The target is a GIY-YIG nuclease family protein from Nevskiaceae.

Target sequence: MPDSPAPAPWYVYMLECTGDLLYTGVTPDVAQRFEKHRSGRGAAFTRINPPLRVLAALACENRSAALKAEAALKKRRRPAKLAWVRENPWPT

Starting minibinder: GEEERFRLFARLVRKMIRLLKELGDDRIDQAMDIADEVAERVLPKGVEVTLESLARRIEEGLRERLGEEVARRFRETVAEELAQ

Predicted starting complex, target first:
Amino acid sequence: MPDSPAPAPWYVYMLECTGDLLYTGVTPDVAQRFEKHRSGRGAAFTRINPPLRVLAALACENRSAALKAEAALKKRRRPAKLAWVRENPWPT
Amino acid sequence: GEEERFRLFARLVRKMIRLLKELGDDRIDQAMDIADEVAERVLPKGVEVTLESLARRIEEGLRERLGEEVARRFRETVAEELAQ
């Protein structure tokens, strides 16, 4: 049977920002989203605390799954966030 | 203009983050959500804002997400800085 193209995945991702701050978000395109953040058009928080690099990203089945993963990551304390970063490098 | 509003807003957001760090509270993600929510409501519109009105919006976000004590400490910090 021919394979159907899979829907584009959504990603949950984490940025390193100035001030030793970690920013978590979701996007269908990590590189494009990072560039929006870097240019000051991504979020008010990252305009105040500019992003330095993408630390990690994880492909999720769809937007709903990415949003759930984002919420779960935001509940983790910093050491657990950094463990997740080590498990999910970007680019791989 | 928008640059002036953003400068006032950024000052308050940095104050919120500093407070959380001083308290040993690592829920910085909540500060990010508060900042983005407040910015979305006030910065793109042409609404006149003051330092006090922005501070109240951030304080409300802190109260909802992090509780009354953090919100109260933020209010005190803003009041102390304005008095200098």

All structures and changes in binding described here are computed, not measured.

## Mutant 1: M32P, A35I, G61A

In the binder's second helix, Met32 rests against target Leu22, Tyr23 and Phe45, and Ala35 grazes Ala44 and Phe45. Gly61, in the third helix, makes no stable target contact. The modelled interaction gets stronger, making this the current lead. Pro32 keeps Tyr23 and Phe45, Ile35 packs against Ala44 and Phe45, and binder Asp29 gains a salt bridge to target Arg78. No single replacement can be credited.

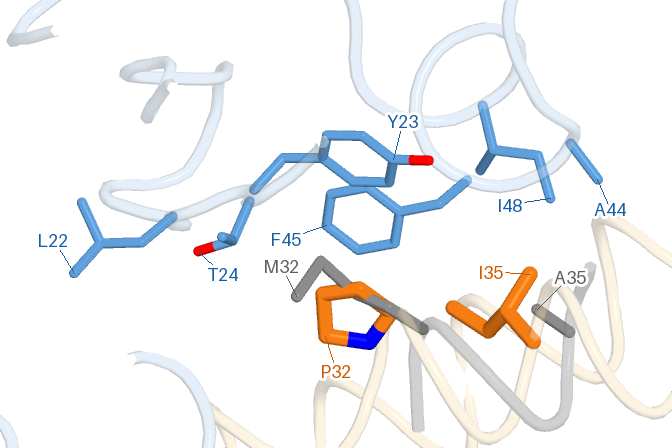
M32P and A35I near target Tyr23, Ala44 and Phe45, with old side chains gray, new ones orange and the target blue. Only one of the repeated predictions is pictured each time, with dashes for its possible hydrogen bonds; the text follows the consensus of the predictions, so the two can differ.

## Mutant 2: I35F

The lead's Ile35 sits against target Ala44 and Phe45. Phenylalanine here is predicted to be strongly deleterious. The ring reaches target Ile48, but binder Phe9 loses that same contact, suggesting crowding.

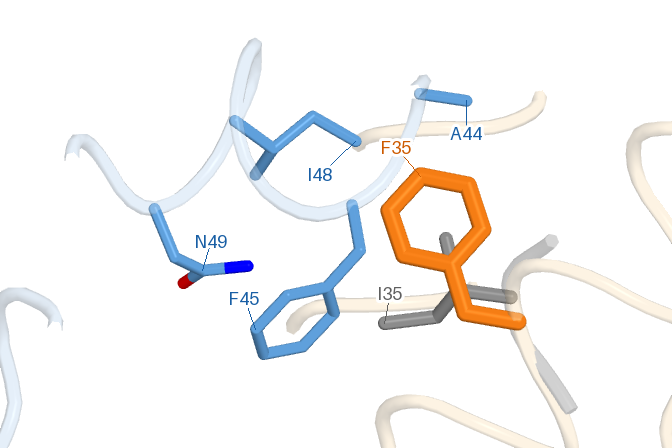
I35F beside target Ala44, Phe45 and Ile48.

## Mutant 3: P32Y, I35R

Binder Pro32 and Ile35 share target Phe45, and also touch Tyr23 and Ala44, respectively. The modelled interaction gets much weaker. No reliable binding mode emerges, perhaps because these long side chains cannot fit against the hydrophobic patch.

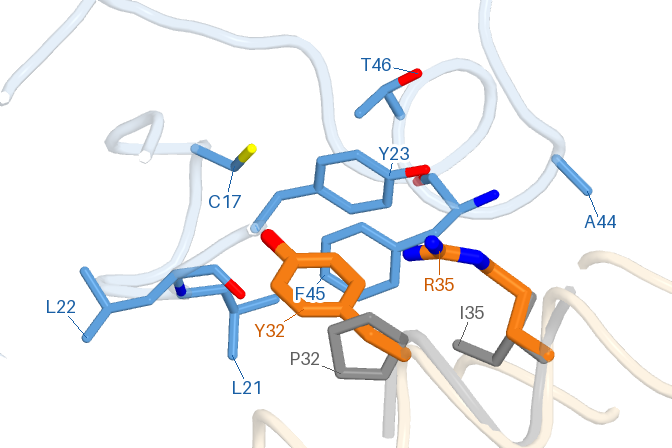
P32Y and I35R, overlaid on the lead's pose, near target Tyr23, Ala44 and Phe45.

## Mutant 4: I17F, K21Y, D36G

In the first helix, Ile17 brushes target Leu21 and Asn49, and Lys21 hydrogen-bonds to the Gly19 backbone. Binder Asp36 bonds to target Tyr23 and the backbone of Ala44 and Phe45. The combination is predicted to be highly deleterious, and the binder cannot be placed with confidence. Losing the Asp36 carboxylate is one plausible cause.

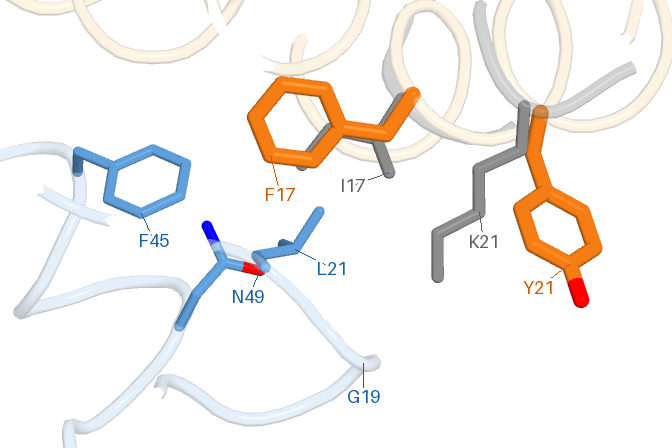
I17F and K21Y, overlaid on the lead's pose, near target Gly19, Leu21 and Asn49.

## Mutant 5: I35A

Ile35, which contacts target Ala44 and Phe45, reverts to alanine. This is predicted to be beneficial and becomes the current lead. Ala35 touches only Phe45, while binder Ile17 settles against target Leu21. A small residue probably lets the helices seat better, so the gain in mutant 1 likely came from Pro32, Ala61 or both.

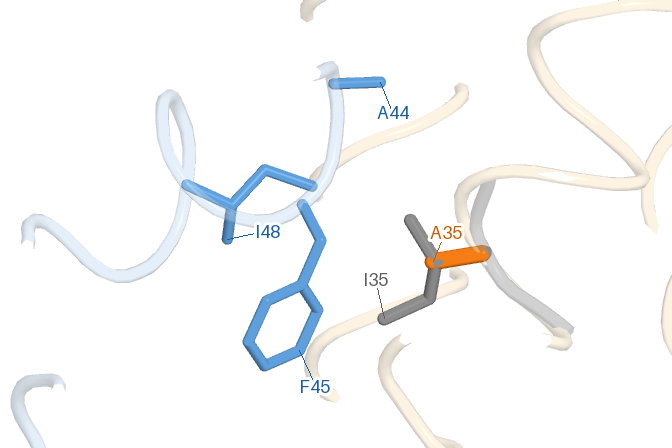
I35A beside target Ala44, Phe45 and Ile48.

## Mutant 6: S53D

Ser53, in the binder's third helix, has no lasting contact with the target. The replacement is predicted to be neutral, and the lead stands. Asp53 is likewise clear of the interface.

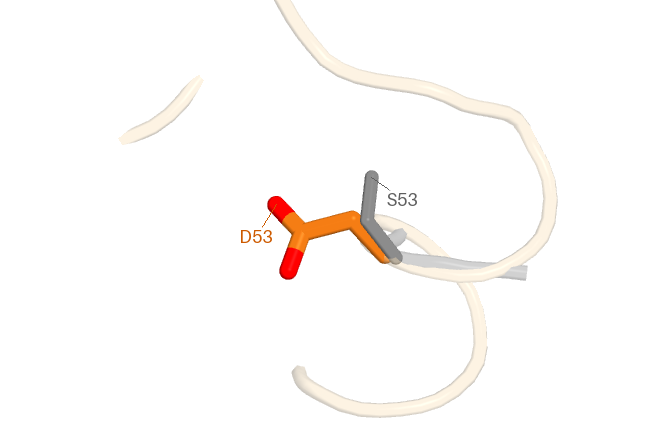
S53D, with no target residue close enough to draw.

## Mutant 7: G24K, L51K

Neither Gly24, in the loop after the binder's first helix, nor Leu51, in the third helix, engages the target. The modelled interaction gets stronger, and both lysines enter the current lead. They make no stable target contact either, but binder Glu3 now pairs with target Arg47, and binder Asp26 bonds to target Arg78 backbone to backbone. The effect is presumably indirect, perhaps through loop shape.

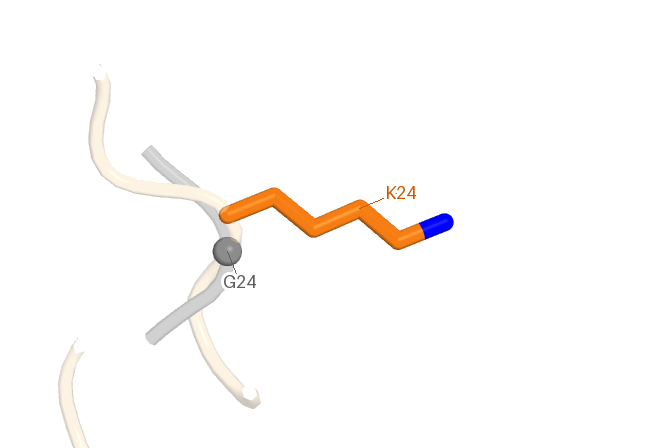
G24K, with no target residue within drawing range.

## Mutant 8: R27D

The binder's loop residue Arg27 lies against target Arg77, bringing two positive charges together. Reversing its charge is predicted to be deleterious. Asp27 does form a salt bridge with Arg77, but neighboring Asp26 loses its own, so the new pair seems merely to displace an existing one.

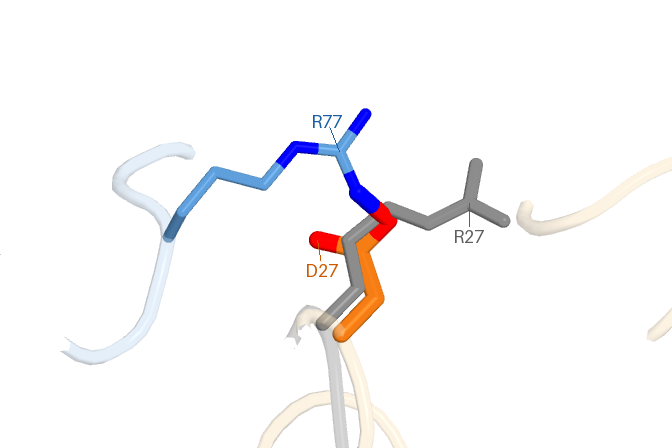
R27D next to target Arg77.

## Mutant 9: I28P, P32Q, L43I

Along the second helix, Ile28 contacts target Leu21, Pro32 covers Tyr23 and Phe45, and Leu43 just reaches Ala44. The modelled interaction weakens sharply. Gln32 adds a hydrogen bond to the target's Thr24 backbone, but Pro28 nearly leaves Leu21, Ile43 makes no contact, and binder Asp26 releases Arg77 and Arg78. Proline at 28 may distort the adjoining loop.

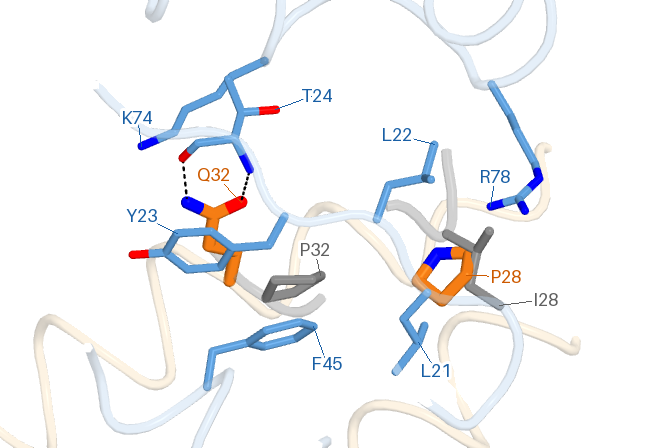
I28P and P32Q near target Leu21, Tyr23, Thr24 and Phe45.

## Mutant 10: A10F, A35V

Binder Ala10 faces target Ile48, and Ala35 faces Phe45. Enlarging both is predicted to be very deleterious. Phe10 adds contact with target Arg47 and Val35 with Ala44, while the Glu3 salt bridge goes. Bulk at either site may hold the helices off the target.

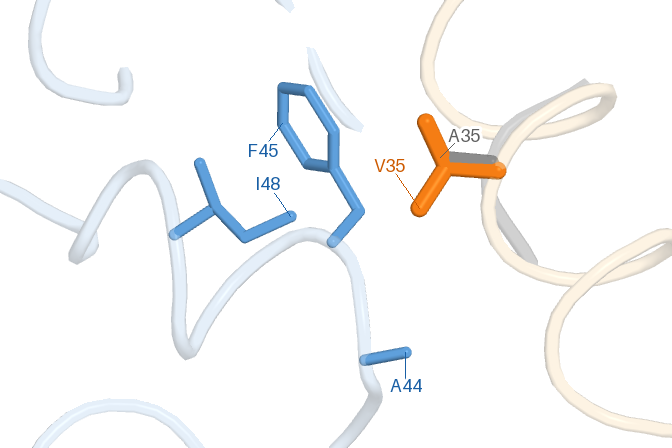
A35V beside target Ala44, Phe45 and Ile48.

## Mutant 11: I17H, P32D

The lead's Ile17 rests on target Leu21, and Pro32 on Tyr23 and Phe45. The modelled interaction becomes far weaker. Those contacts survive, with His17 also reaching Phe45 and Asp32 bonding to the Thr24 backbone. Burying polar groups against hydrophobic residues probably costs more than the new bond repays.

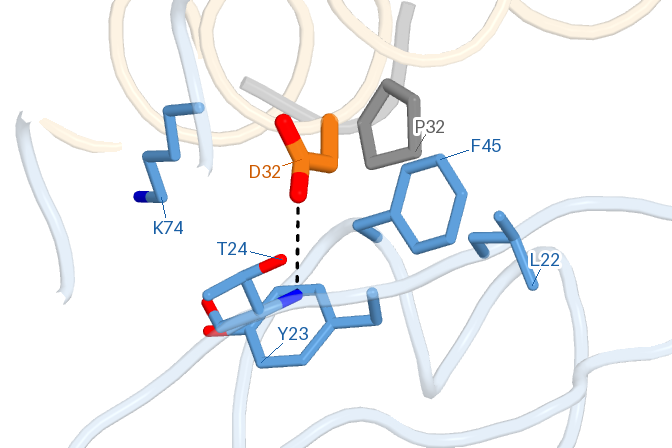
P32D near target Tyr23, Thr24 and Phe45.

## Mutant 12: F6I, D29E, D36E

Binder Phe6 lies across target Arg47 and Ile48. Asp29 bonds to the target's Leu22 backbone, pairs with Arg78 and touches Lys81, while Asp36 links Tyr23 and the backbone of Ala44 and Phe45. Together the replacements are predicted to be severely deleterious. Ile6 loses Ile48, Glu29 loses Leu22 despite pairing with both Arg78 and Lys81, and Glu36 loses Tyr23. The glutamates keep the charge but may be too long for the original hydrogen bonds.

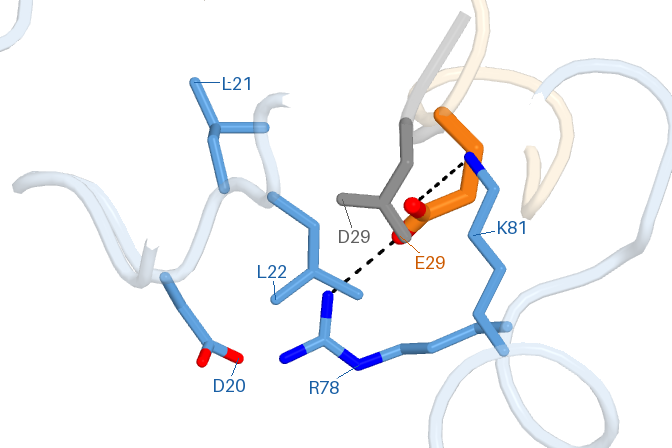
D29E near target Leu22, Arg78 and Lys81.

## Mutant 13: K21E, A35I

Binder Lys21 donates a hydrogen bond to the target's Gly19 backbone, and Ala35 meets Phe45. The modelled interaction gets considerably weaker. Glu21 makes no stable contact, and as Ile35 regains Ala44, binder Ile17 slips off Leu21. This mirrors mutant 5, though a negative charge near target Asp20 could add to the cost.

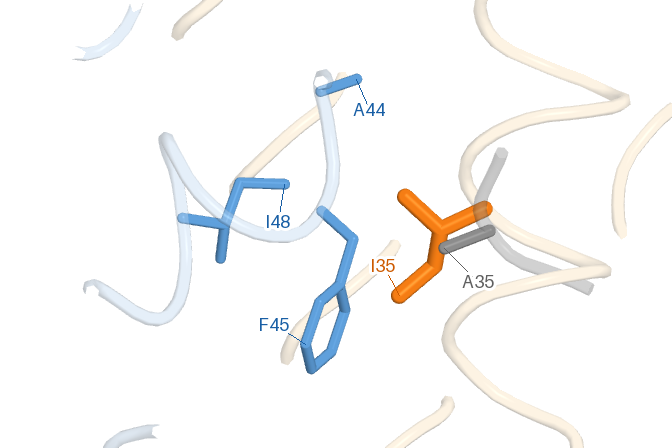
A35I beside target Ala44, Phe45 and Ile48.

## Mutant 14: R27N, Q30H

Binder Arg27 leans on target Arg77, and Gln30 skims Lys74. This pair is predicted to be deleterious. Neither new residue holds a target contact, and the backbone bonds from binder Asp26 to Arg78 and from Asp29 to Leu22 disappear. Arg27 may help position this stretch despite its charge.

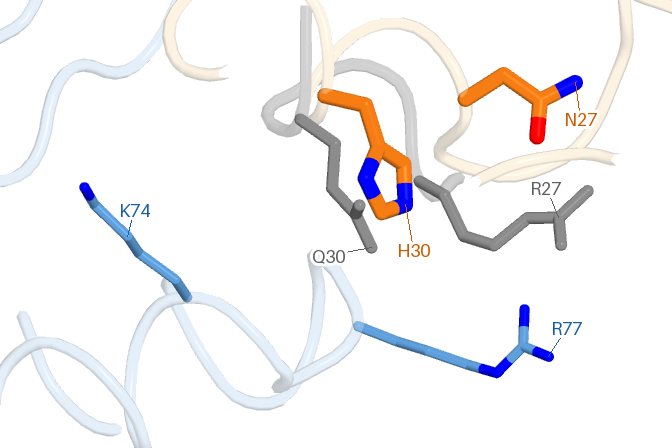
R27N and Q30H near target Lys74 and Arg77.

## Mutant 15: A10S

Ala10, in the first helix, packs against target Ile48. With serine the modelled interaction is essentially unchanged, and the lead keeps alanine. Ser10 retains the contact, probably because it is almost as small. Binder Glu3 loses target Arg47 at no evident cost.

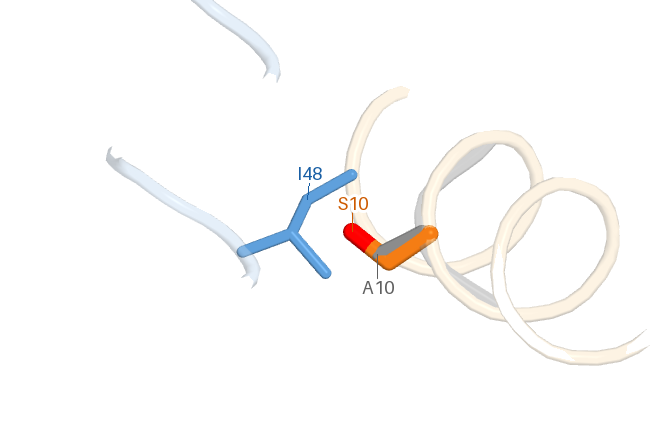
A10S against target Ile48.

## Mutant 16: F6W, D36Q

Phe6 covers target Arg47 and Ile48, and Asp36 bonds to Tyr23 and the backbone of Ala44 and Phe45. The modelled interaction gets weaker. Trp6 keeps both contacts and adds Ala44, while Gln36, like Glu36, keeps the backbone bonds but misses Tyr23. That loss is a likely contributor, though the larger ring may share the blame.

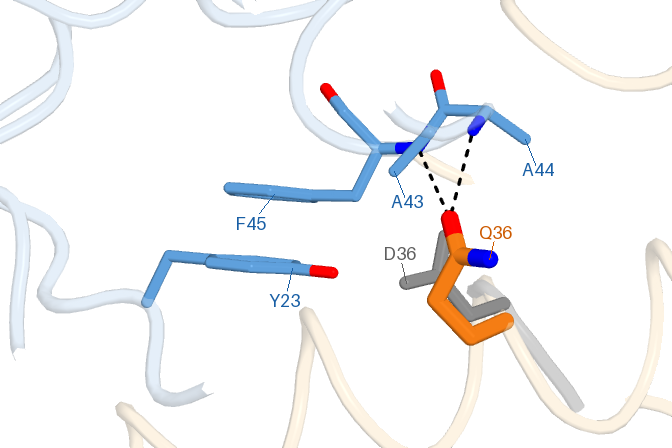
D36Q near target Tyr23, Ala44 and Phe45.

## Mutant 17: F6M, R27Y

Binder Phe6 contacts target Arg47 and Ile48, and Arg27 contacts Arg77. Replacing both is predicted to be strongly deleterious. Met6 loses Ile48, Tyr27 finds no partner, and the bonds to the Arg78 and Leu22 backbones vanish as in mutant 14. Both ends of the interface appear to loosen.

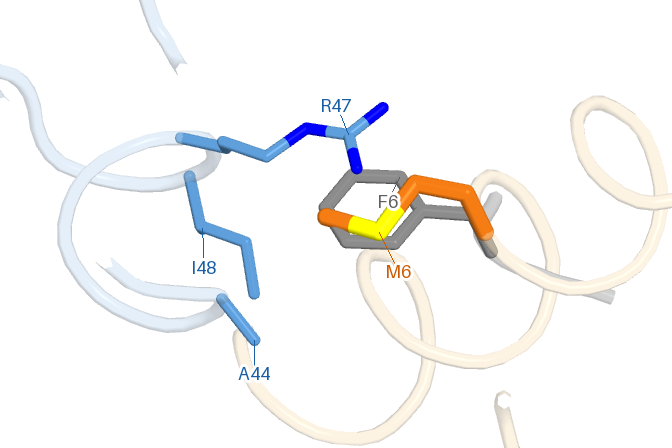
F6M near target Ala44, Arg47 and Ile48.

## Mutant 18: R57K

The third helix's Arg57 does not engage the target. Lysine is predicted to be neutral and is not adopted. It preserves the charge and also stays out of contact.

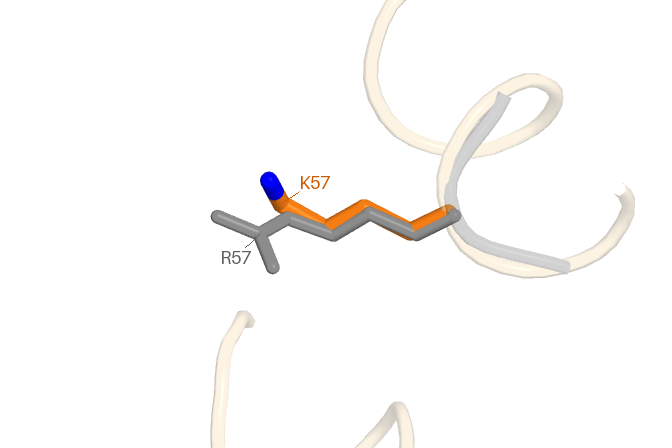
R57K, with no target residue near enough to show.

## Mutant 19: K21Q

The lead's Lys21 hydrogen-bonds to the backbone of target Gly19. The modelled interaction stays about the same, so lysine remains. Gln21 only brushes Gly19, suggesting that this bond contributes little and that its loss does not explain mutant 13.

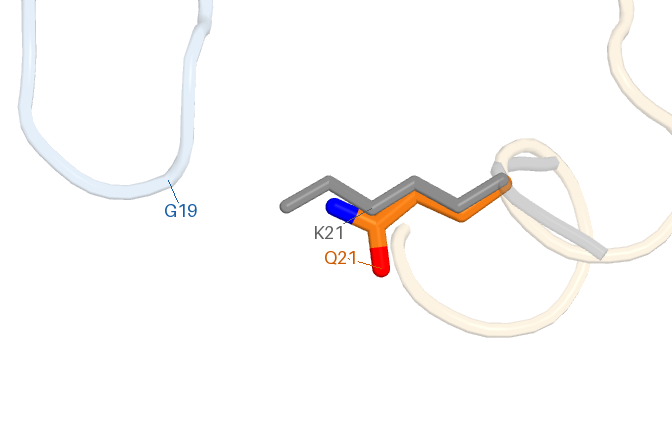
K21Q next to target Gly19.

## The final design and the target's preferences

The best design is mutant 7, which differs from the start by G24K, M32P, L51K and G61A. Its interface is modelled with confidence, and it is predicted to bind much more strongly than the starting design.

Final sequence: GEEERFRLFARLVRKMIRLLKELKDDRIDQAPDIADEVAERVLPKGVEVTKESLARRIEEALRERLGEEVARRFRETVAEELAQ

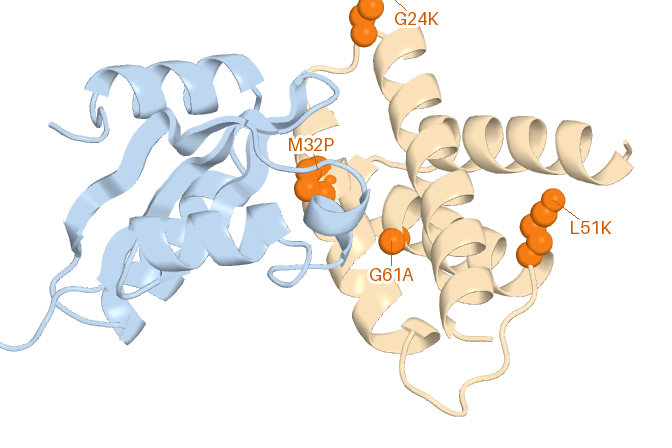
The final complex, with the target pale blue, the binder pale orange and side chains that differ from the start as orange spheres.

The predictions favor a close hydrophobic fit around target Ile48, Phase45 and Leu21. Binder Phe6, Phe9, Ala10, Val13 and Arg14 surround Ile48, apparently best with an aromatic ring at 6 and a small residue at 10. Ile17 and Ile28 cover Leu21, while compact, nonpolar Pro32 and Ala35 meet Phe45. The preference for alanine over larger hydrophobic residues at 35 is the best isolated result.

For the polar contacts, they favor short acidic side chains: binder Asp36 for target Tyr23 and the backbone of Ala44 and Phe45, Asp29 for the Leu22 backbone and Arg78, Asp26 for Arg77, and Asp33 for Lys74. Asp26 and Asp33 are never varied, and the evidence for the others comes from combined replacements. Arg27 is worth keeping, whereas the bonds made by Glu3 and Lys21 look dispensable.

The predictions argue against bulk at 35 and, less directly, against bulk at 10, large or polar residues at 17 and 32, proline at 28 and longer side chains at 29 and 36. A new contact is a poor bargain when it displaces one already there.